The target was a phytanoyl-CoA dioxygenase from a Gammaproteobacteria bacterium.

Target sequence: MTVRDIRSVEVFGLPMWEIELPEMHAHNDAIIALFAGMIDSGEIKANAHGFGYQTPSTLMDQSVFPQTYFRDVLGEFFVETCRQILMHSPVEVGFPVEWNNTLTLGWALIQTSDNLGEQPWHAHVPATLSGCYYVSTCGREDQGNFEFMNPTAENYFQPAQGQLTPKAGNMIIFPSFLRHRPGPSPEATQTRISLCLDSYWTPSVAKAADT

The site combined a largely hydrophobic strand surface (L103, L105, W107 and Y200, along with the acidic D198) with surrounding loops, including those from A46 to S57 and from P120 to P126. The binder was a 94-residue minibinder.

Starting sequence: MTRAEARAILRILHKMLEIALGGRDDVPSLEELEDAFDDFEDEYGDDYDDDELLAAFLRALREEAEELDDERAKHHYDNVIGTVAIDNNIALER

Folding the sequences together gives this model.
Amino acid sequence: MTVRDIRSVEVFGLPMWEIELPEMHAHNDAIIALFAGMIDSGEIKANAHGFGYQTPSTLMDQSVFPQTYFRDVLGEFFVETCRQILMHSPVEVGFPVEWNNTLTLGWALIQTSDNLGEQPWHAHVPATLSGCYYVSTCGREDQGNFEFMNPTAENYFQPAQGQLTPKAGNMIIFPSFLRHRPGPSPEATQTRISLCLDSYWTPSVAKAADT
Amino acid sequence: MTRAEARAILRILHKMLEIALGGRDDVPSLEELEDAFDDFEDEYGDDYDDDELLAAFLRALREEAEELDDERAKHHYDNVIGTVAIDNNIALER
Repeated sequence: MTVRDIRSVEVFGLPMWEIELPEMHAHNDAIIALFAGMIDSGEIKANAHGFGYQTPSTLMDQSVFPQTYFRDVLGEFFVETCRQILMHSPVEVGFPVEWNNTLTLGWALIQTSDNLGEQPWHAHVPATLSGCYYVSTCGREDQGNFEFMNPTAENYFQPAQGQLTPKAGNMIIFPSFLRHRPGPSPEATQTRISLCLDSYWTPSVAKAADT
Repeated sequence: MTRAEARAILRILHKMLEIALGGRDDVPSLEELEDAFDDFEDEYGDDYDDDELLAAFLRALREEAEELDDERAKHHYDNVIGTVAIDNNIALER
């Protein structure tokens, strides 16, 4: 057997971000109670795939959800964090770029232990960056995780899927083209609530600073 | 789903199409989209429950978009409609 000097070089990483949002932590119990009441009254519809309950993408609309922390805490934090991510993007575009947020949407996904359906694998194109803030987890670390697919073609050198374990009070941010889903949790010990977000951004040539 | 909620989702759909297609001539105005939904309700409203009417309209819009002669526009309509559906708890299969 001939021994050769073999070196490996990793190429192309896909970023994801996990960050704590303590400004929302004081609201988590109120949010749990809010959605429990709305489910009980029938104000939130069952998820179309049998994966608990889901609101429309109007969480940031204060005429629909008057609780100001959805837009003024969660939404504002998400937008500011996404702006910082985009400002440090490694993609070269040949000129200074200003990133303008043109739309931000939010919805809730509430999975109860008696719901055995599964969300399909999906992405949020044409959004730019998406996020999930976890009000609560399913109570197990081996289920109900943030699952995502490898965006490259199937190959022998990379895993086809990955996952991140959500933590209550944390947000996961990811590129919106990434196919993902909340993992099934048939042995959940508590209700899982995620506040999901999409942000839409348009680049423009950065303006010269005023004198 | 109420008519007010359906209208809010149409406004979201319109904004997403404007973003994806960048102001191309084949993007309907919000008024044109709302008028199309009203016409759809007038013609097919008896065929669908209130909860199903928007889903049926989105399926019809997706089918109509398949007739476009611009492959990029077809792709954007397909993505936008799919995203609106998943984000708003709308089943596109009957």

Its helix 1 lay against the target's leucines, Y200 and P126, while helix 4 and the loop after it mixed packing with hydrogen bonds. All structures and binding outcomes described here were computed, not measured. Each round edited the best design so far, called the parent, and was compared with it.

## Round 1: position 80

The first edit was V to F at position 80, in helix 4, where the valine rested against the target's P126. The variant ranked lower and could not be placed reliably on the target. A phenyl ring may have been too bulky so close to that loop.

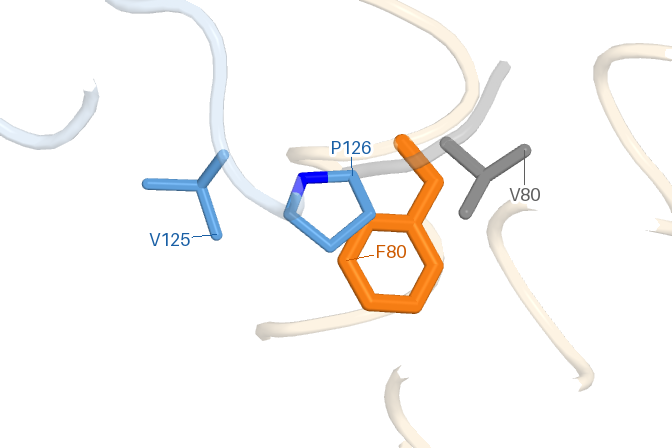
V to F at position 80, with the old side chain gray, the new one orange, and target residues V125 and P126 blue. These views use one predicted model apiece and draw its polar contacts as dashes; the text goes by what most predictions agree on, which may be fewer bonds.

## Round 2: position 89

N to H at position 89 replaced a loop residue that hydrogen-bonded to the target backbone at A46 and A48 and touched N47 and Q54. Predicted affinity was lower, with no dependable pose. The ring probably could not reproduce the amide's hydrogen-bonding geometry.

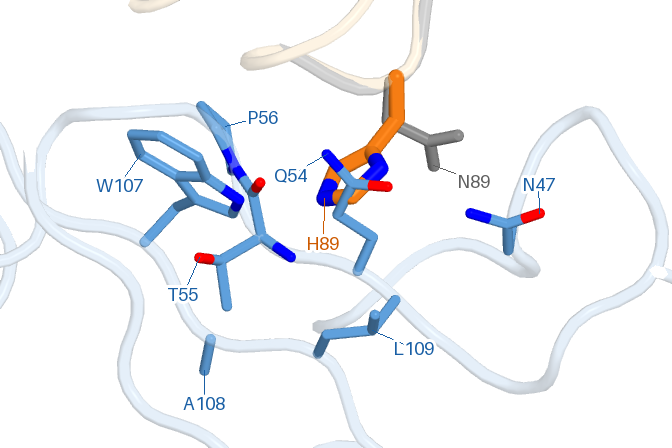
N to H at position 89, overlaid on the parent's pose near target N47, Q54 and T55.

## Round 3: position 89

The same asparagine, bonded to the target's A46 and A48, was edited again: N to E at position 89. This variant underperformed in silico, and its placement was uncertain. Glutamate is longer, and its side chain cannot donate hydrogen bonds, which likely suited that backbone poorly.

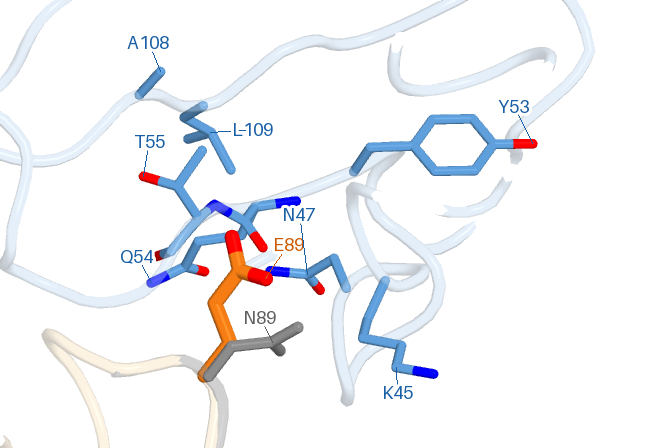
N to E at position 89, overlaid on the parent's pose near target K45, N47 and Q54.

## Round 4: position 86

I to V at position 86 shortened a helix 4 residue that lay against the target's P120 and H122 and hydrogen-bonded through its backbone to Q54. The modelled interaction got weaker. No trustworthy pose emerged, but the missing carbon may have been needed to reach the loop.

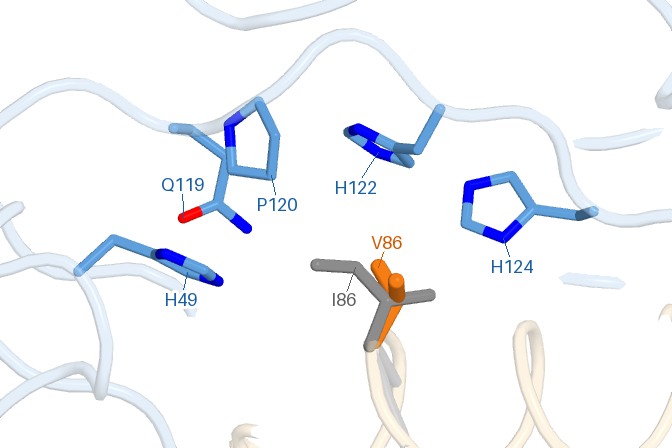
I to V at position 86, beside target P120, H122 and H124.

## Round 5: position 16

In helix 1, M to W at position 16 replaced a methionine that touched the target's Y200. The design ranked higher and became the parent.

The tryptophan kept Y200 and also reached target L103, L105, P126 and A127. Its broad indole apparently bridged the hydrophobic strands and the neighbouring loop. Elsewhere, binder N89 gained a hydrogen bond to the backbone of target Q54, and binder A91 met target H49.

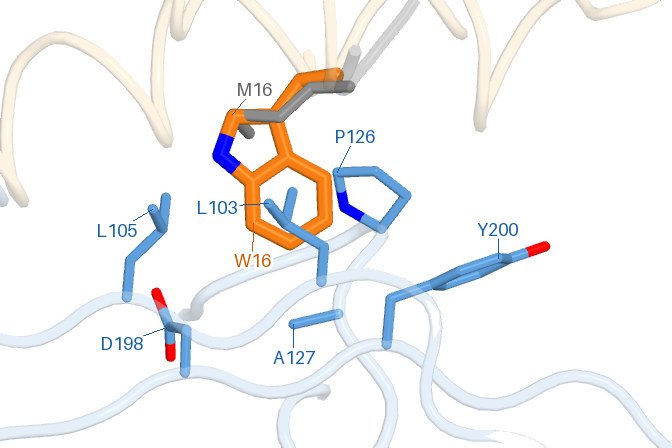
M to W at position 16, among target L103, L105, P126, A127 and Y200.

## Round 6: position 19

Next came I to M at position 19, where the isoleucine sat against the target's L103, P126 and Y200. Predicted affinity was far lower, and the binder had no convincing placement. Both residues are hydrophobic, so isoleucine's compact, branched shape probably mattered.

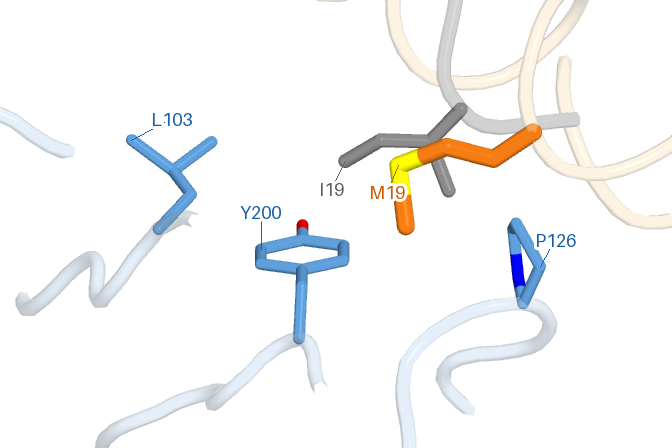
I to M at position 19, beside target L103, P126 and Y200.

## Round 7: positions 19 and 88

This round paired I to W at position 19 with N to K at position 88. The isoleucine contacted target L103, P126 and Y200; the asparagine touched target P56 and S57, hydrogen-bonding to the serine's backbone and side chain. The pair ranked far lower, without a reliable pose. Crowding by the indole or loss of the serine bonds could each have been responsible.

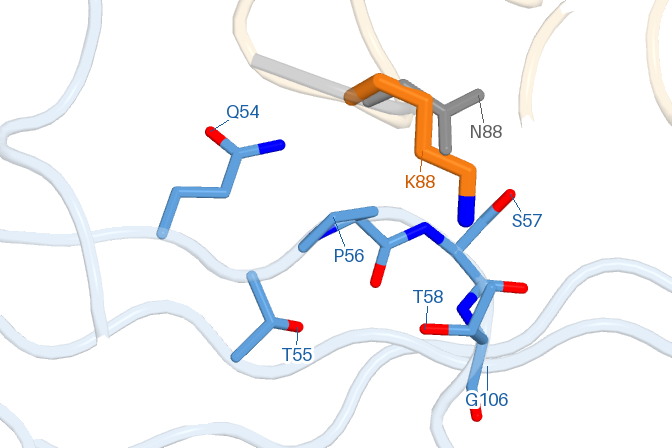
N to K at position 88, overlaid on the parent's pose near target P56 and S57.

## Round 8: positions 83 and 91

The edits were T to I at position 83 and A to L at position 91. The threonine touched target H124 and hydrogen-bonded to the V125 backbone, while the alanine met target H49. Predicted affinity was essentially unchanged, and the parent stayed.

Binder I83 lacked the hydrogen bond but lay against target H124 and P126, and L91 only grazed target A48 and H49. Binder D51 picked up target K45, whereas binder A20, N79 and V80 lost their contacts with the target's V125–P126 segment. Gains and losses may have cancelled.

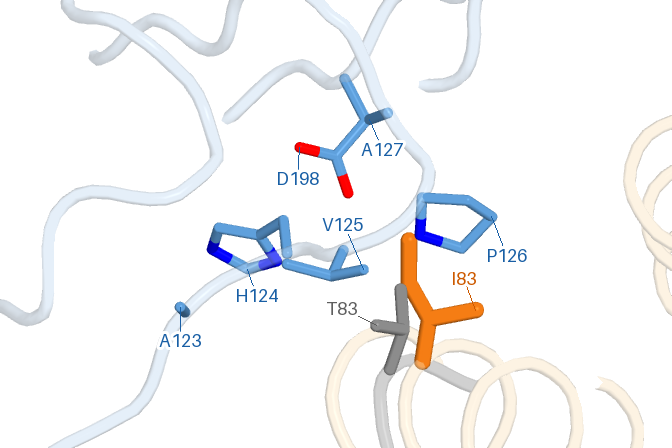
T to I at position 83, beside target H124, V125 and P126.

## Round 9: positions 87 and 89

D to N at position 87 came with N to E at position 89. The aspartate touched target W107, hydrogen-bonded to Q54 and H124, and sat near D198; the asparagine bonded to the target backbone at A46, A48 and Q54. The modelled interaction got much weaker, leaving the pose unresolved. The glutamate was a plausible cause, having already ranked lower alone.

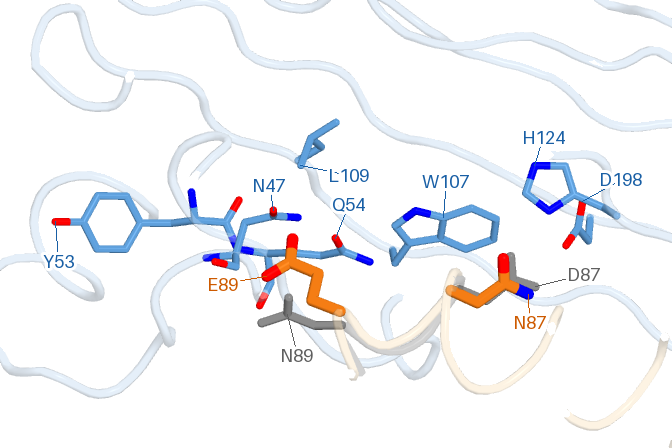
D to N at position 87 and N to E at position 89, overlaid on the parent's pose near target N47, Q54, H124 and D198.

## Round 10: position 87

D to Y at position 87 replaced the aspartate lying among the target's Q54, W107, H124 and D198. The edit was predicted to impair binding and gave no firm placement. Tyrosine was probably too large to preserve the hydrogen bonds there.

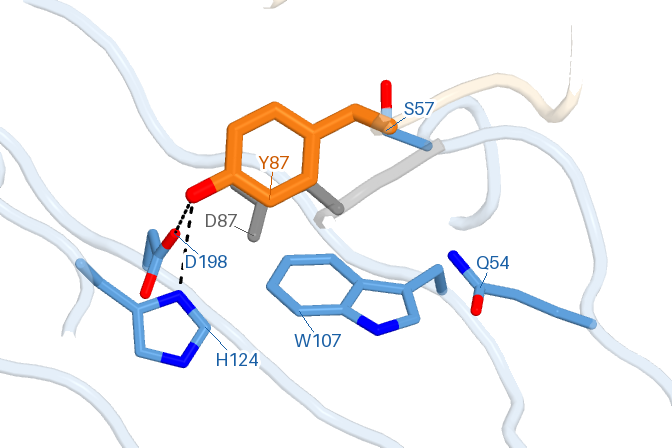
D to Y at position 87, among target W107, H124 and D198.

## Round 11: positions 19 and 80

I to N at position 19 was combined with V to F at position 80. Both old residues touched target P126, and the isoleucine also met L103 and Y200. The variant underperformed badly in silico, with no credible pose. A polar amide on a hydrophobic patch may have compounded the cost of the phenylalanine seen in round 1.

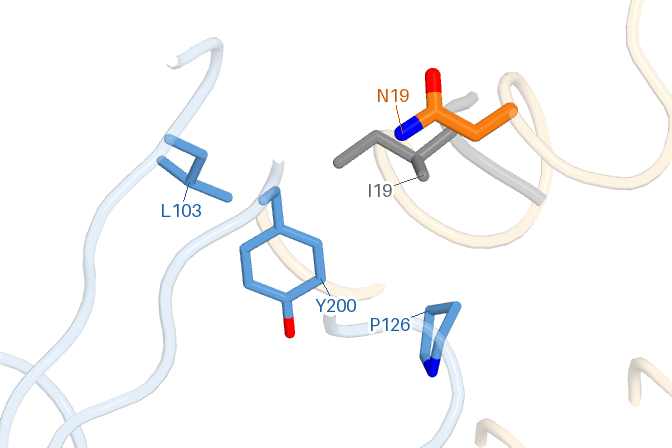
I to N at position 19, beside target L103, P126 and Y200.

## Round 12: position 87

Here D to N at position 87 was made alone. The aspartate contacted target Q54, W107 and H124, with its negative charge close to that of D198. The variant outperformed the parent in silico and replaced it.

The asparagine kept those contacts and added a hydrogen bond to target D198, although binder A91 slipped off target H49. A neutral amide of similar size likely turned repulsion into attraction. This also pointed to the glutamate as the liability in round 9.

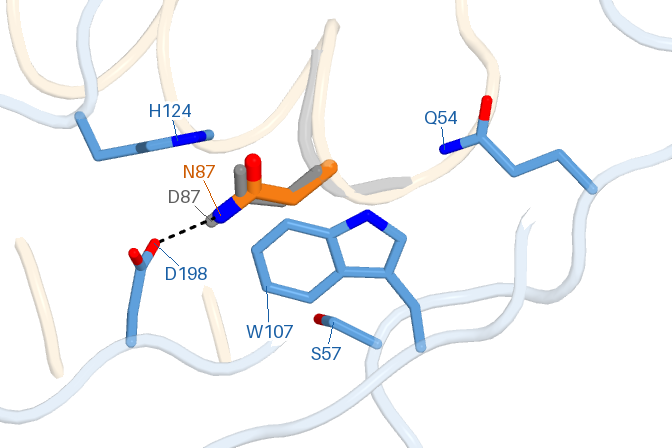
D to N at position 87, among target Q54, W107, H124 and D198.

## Round 13: positions 20 and 87

A to Y at position 20 accompanied N to Y at position 87. The alanine rested on target P126, and the asparagine engaged target Q54, W107, H124 and D198. Predicted affinity was much lower, and no clear pose was found. Losing the amide probably hurt, and either ring could have crowded the interface.

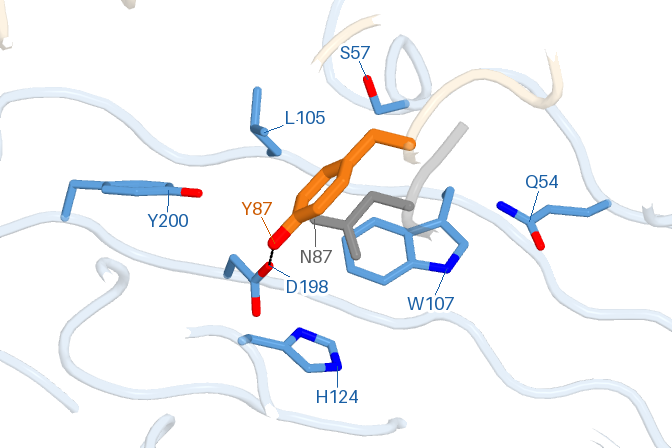
N to Y at position 87, among target W107, H124 and D198.

## Round 14: positions 20 and 91

Two alanines were enlarged: A to L at position 20, which touched target P126, and A to I at position 91, which only brushed target A48 and H49. The design ranked far lower and lacked a dependable placement. Crowding at position 20 seemed the likelier cause, since leucine at 91 had been tolerated in round 8, but neither edit was isolated.

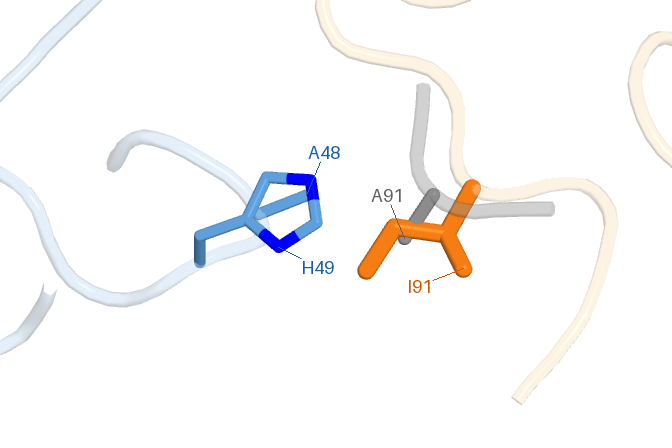
A to I at position 91, beside target A48 and H49.

## Round 15: positions 80 and 86

V to L at position 80 and I to W at position 86 altered helix 4, where the valine met target P126 and the isoleucine met P120 and H122. Together they were predicted to impair binding severely. The pose was uncertain, but these loops may have had little room for extra bulk.

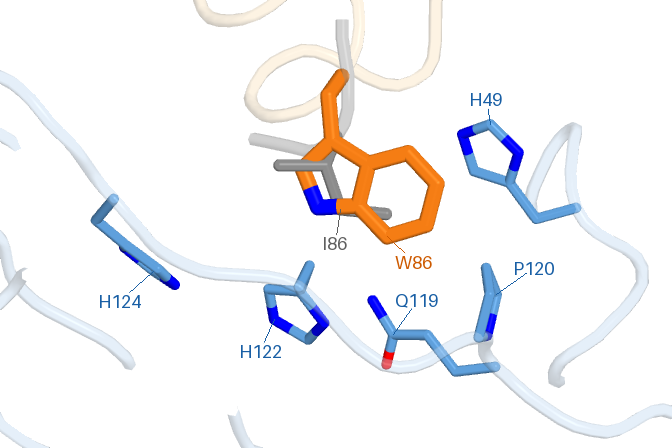
I to W at position 86, beside target P120, H122 and H124.

## Round 16: positions 1 and 16

This round made M to W at position 1 and W to F at position 16. The methionine scarcely reached target K45, whereas the tryptophan spanned target L103, L105, P126, A127 and Y200. The modelled interaction got far weaker, with no settled pose. A smaller ring plausibly failed to span that patch, though the terminal edit could have contributed.

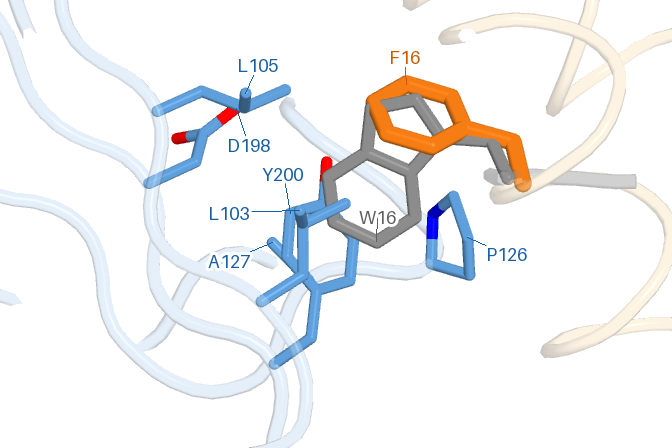
W to F at position 16, among target L103, L105, P126 and Y200.

## Round 17: positions 8 and 76

A to R at position 8, in helix 1, was paired with H to Q at position 76, in helix 4. The alanine just grazed target T58, and the histidine had no consistent target contact. Predicted affinity was far higher, and both edits were carried forward.

The arginine lay against target T58 and V64, the glutamine made no lasting contact, and binder I12 lost target L105. The arginine's reach may have extended the interface, but the two edits' contributions could not be separated.

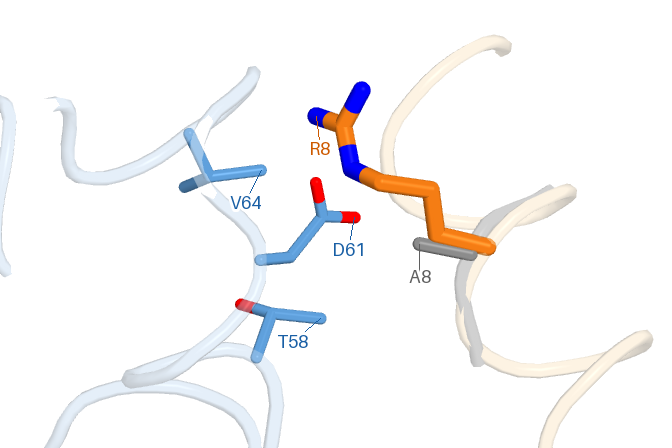
A to R at position 8, beside target T58, D61 and V64.

## Round 18: positions 12 and 90

The edits were I to M at position 12, which now touched target S57, and I to P at position 90, which skimmed target A48. The variant ranked far lower and could not be positioned reliably. Proline may have distorted the loop carrying binder N89, or methionine may have fitted less well.

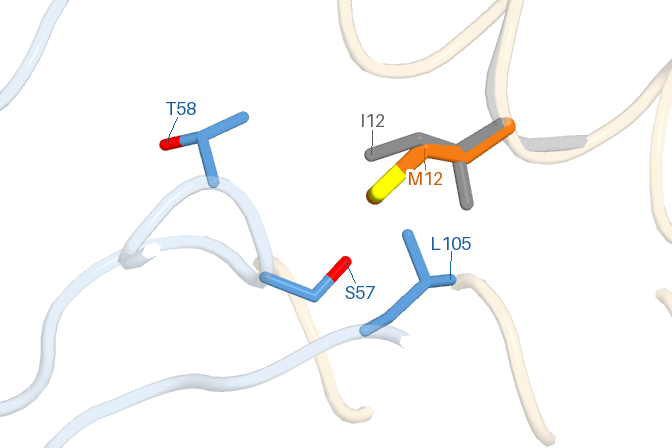
I to M at position 12, overlaid on the parent's pose near target S57, T58 and L105.

## What the predictions favored

The best design came from round 17 and ranked far higher than the start, with a confidently predicted interface. It carried A to R at position 8, M to W at position 16, H to Q at position 76 and D to N at position 87.

Final sequence: MTRAEARRILRILHKWLEIALGGRDDVPSLEELEDAFDDFEDEYGDDYDDDELLAAFLRALREEAEELDDERAKHQYDNVIGTVAINNNIALER

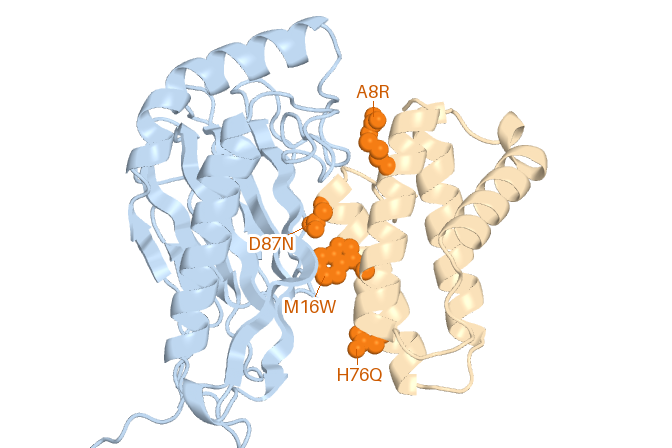
The final complex, with the target pale blue, the binder pale orange, and side chains that differ from the start as orange spheres.

On binder helix 1, the predictions favored a broad aromatic, tryptophan, at 16 and a branched isoleucine at 19, covering the target's hydrophobic surface around L103 and Y200. Arginine at 8, reaching target T58 and V64, was favored in combination with glutamine at 76.

At the end of helix 4, they favored isoleucine at 86 and short, neutral amides: asparagine at 87 facing target H124 and D198, and asparagine at 89 bonding to the target backbone. Keeping binder N88 and a small residue at 20 also looked preferable, though only paired edits tested them.

The predictions disfavored negative charge at 87 or 89, rings at 80, 87 or 89, a shorter side chain at 86 and a flexible one at 19.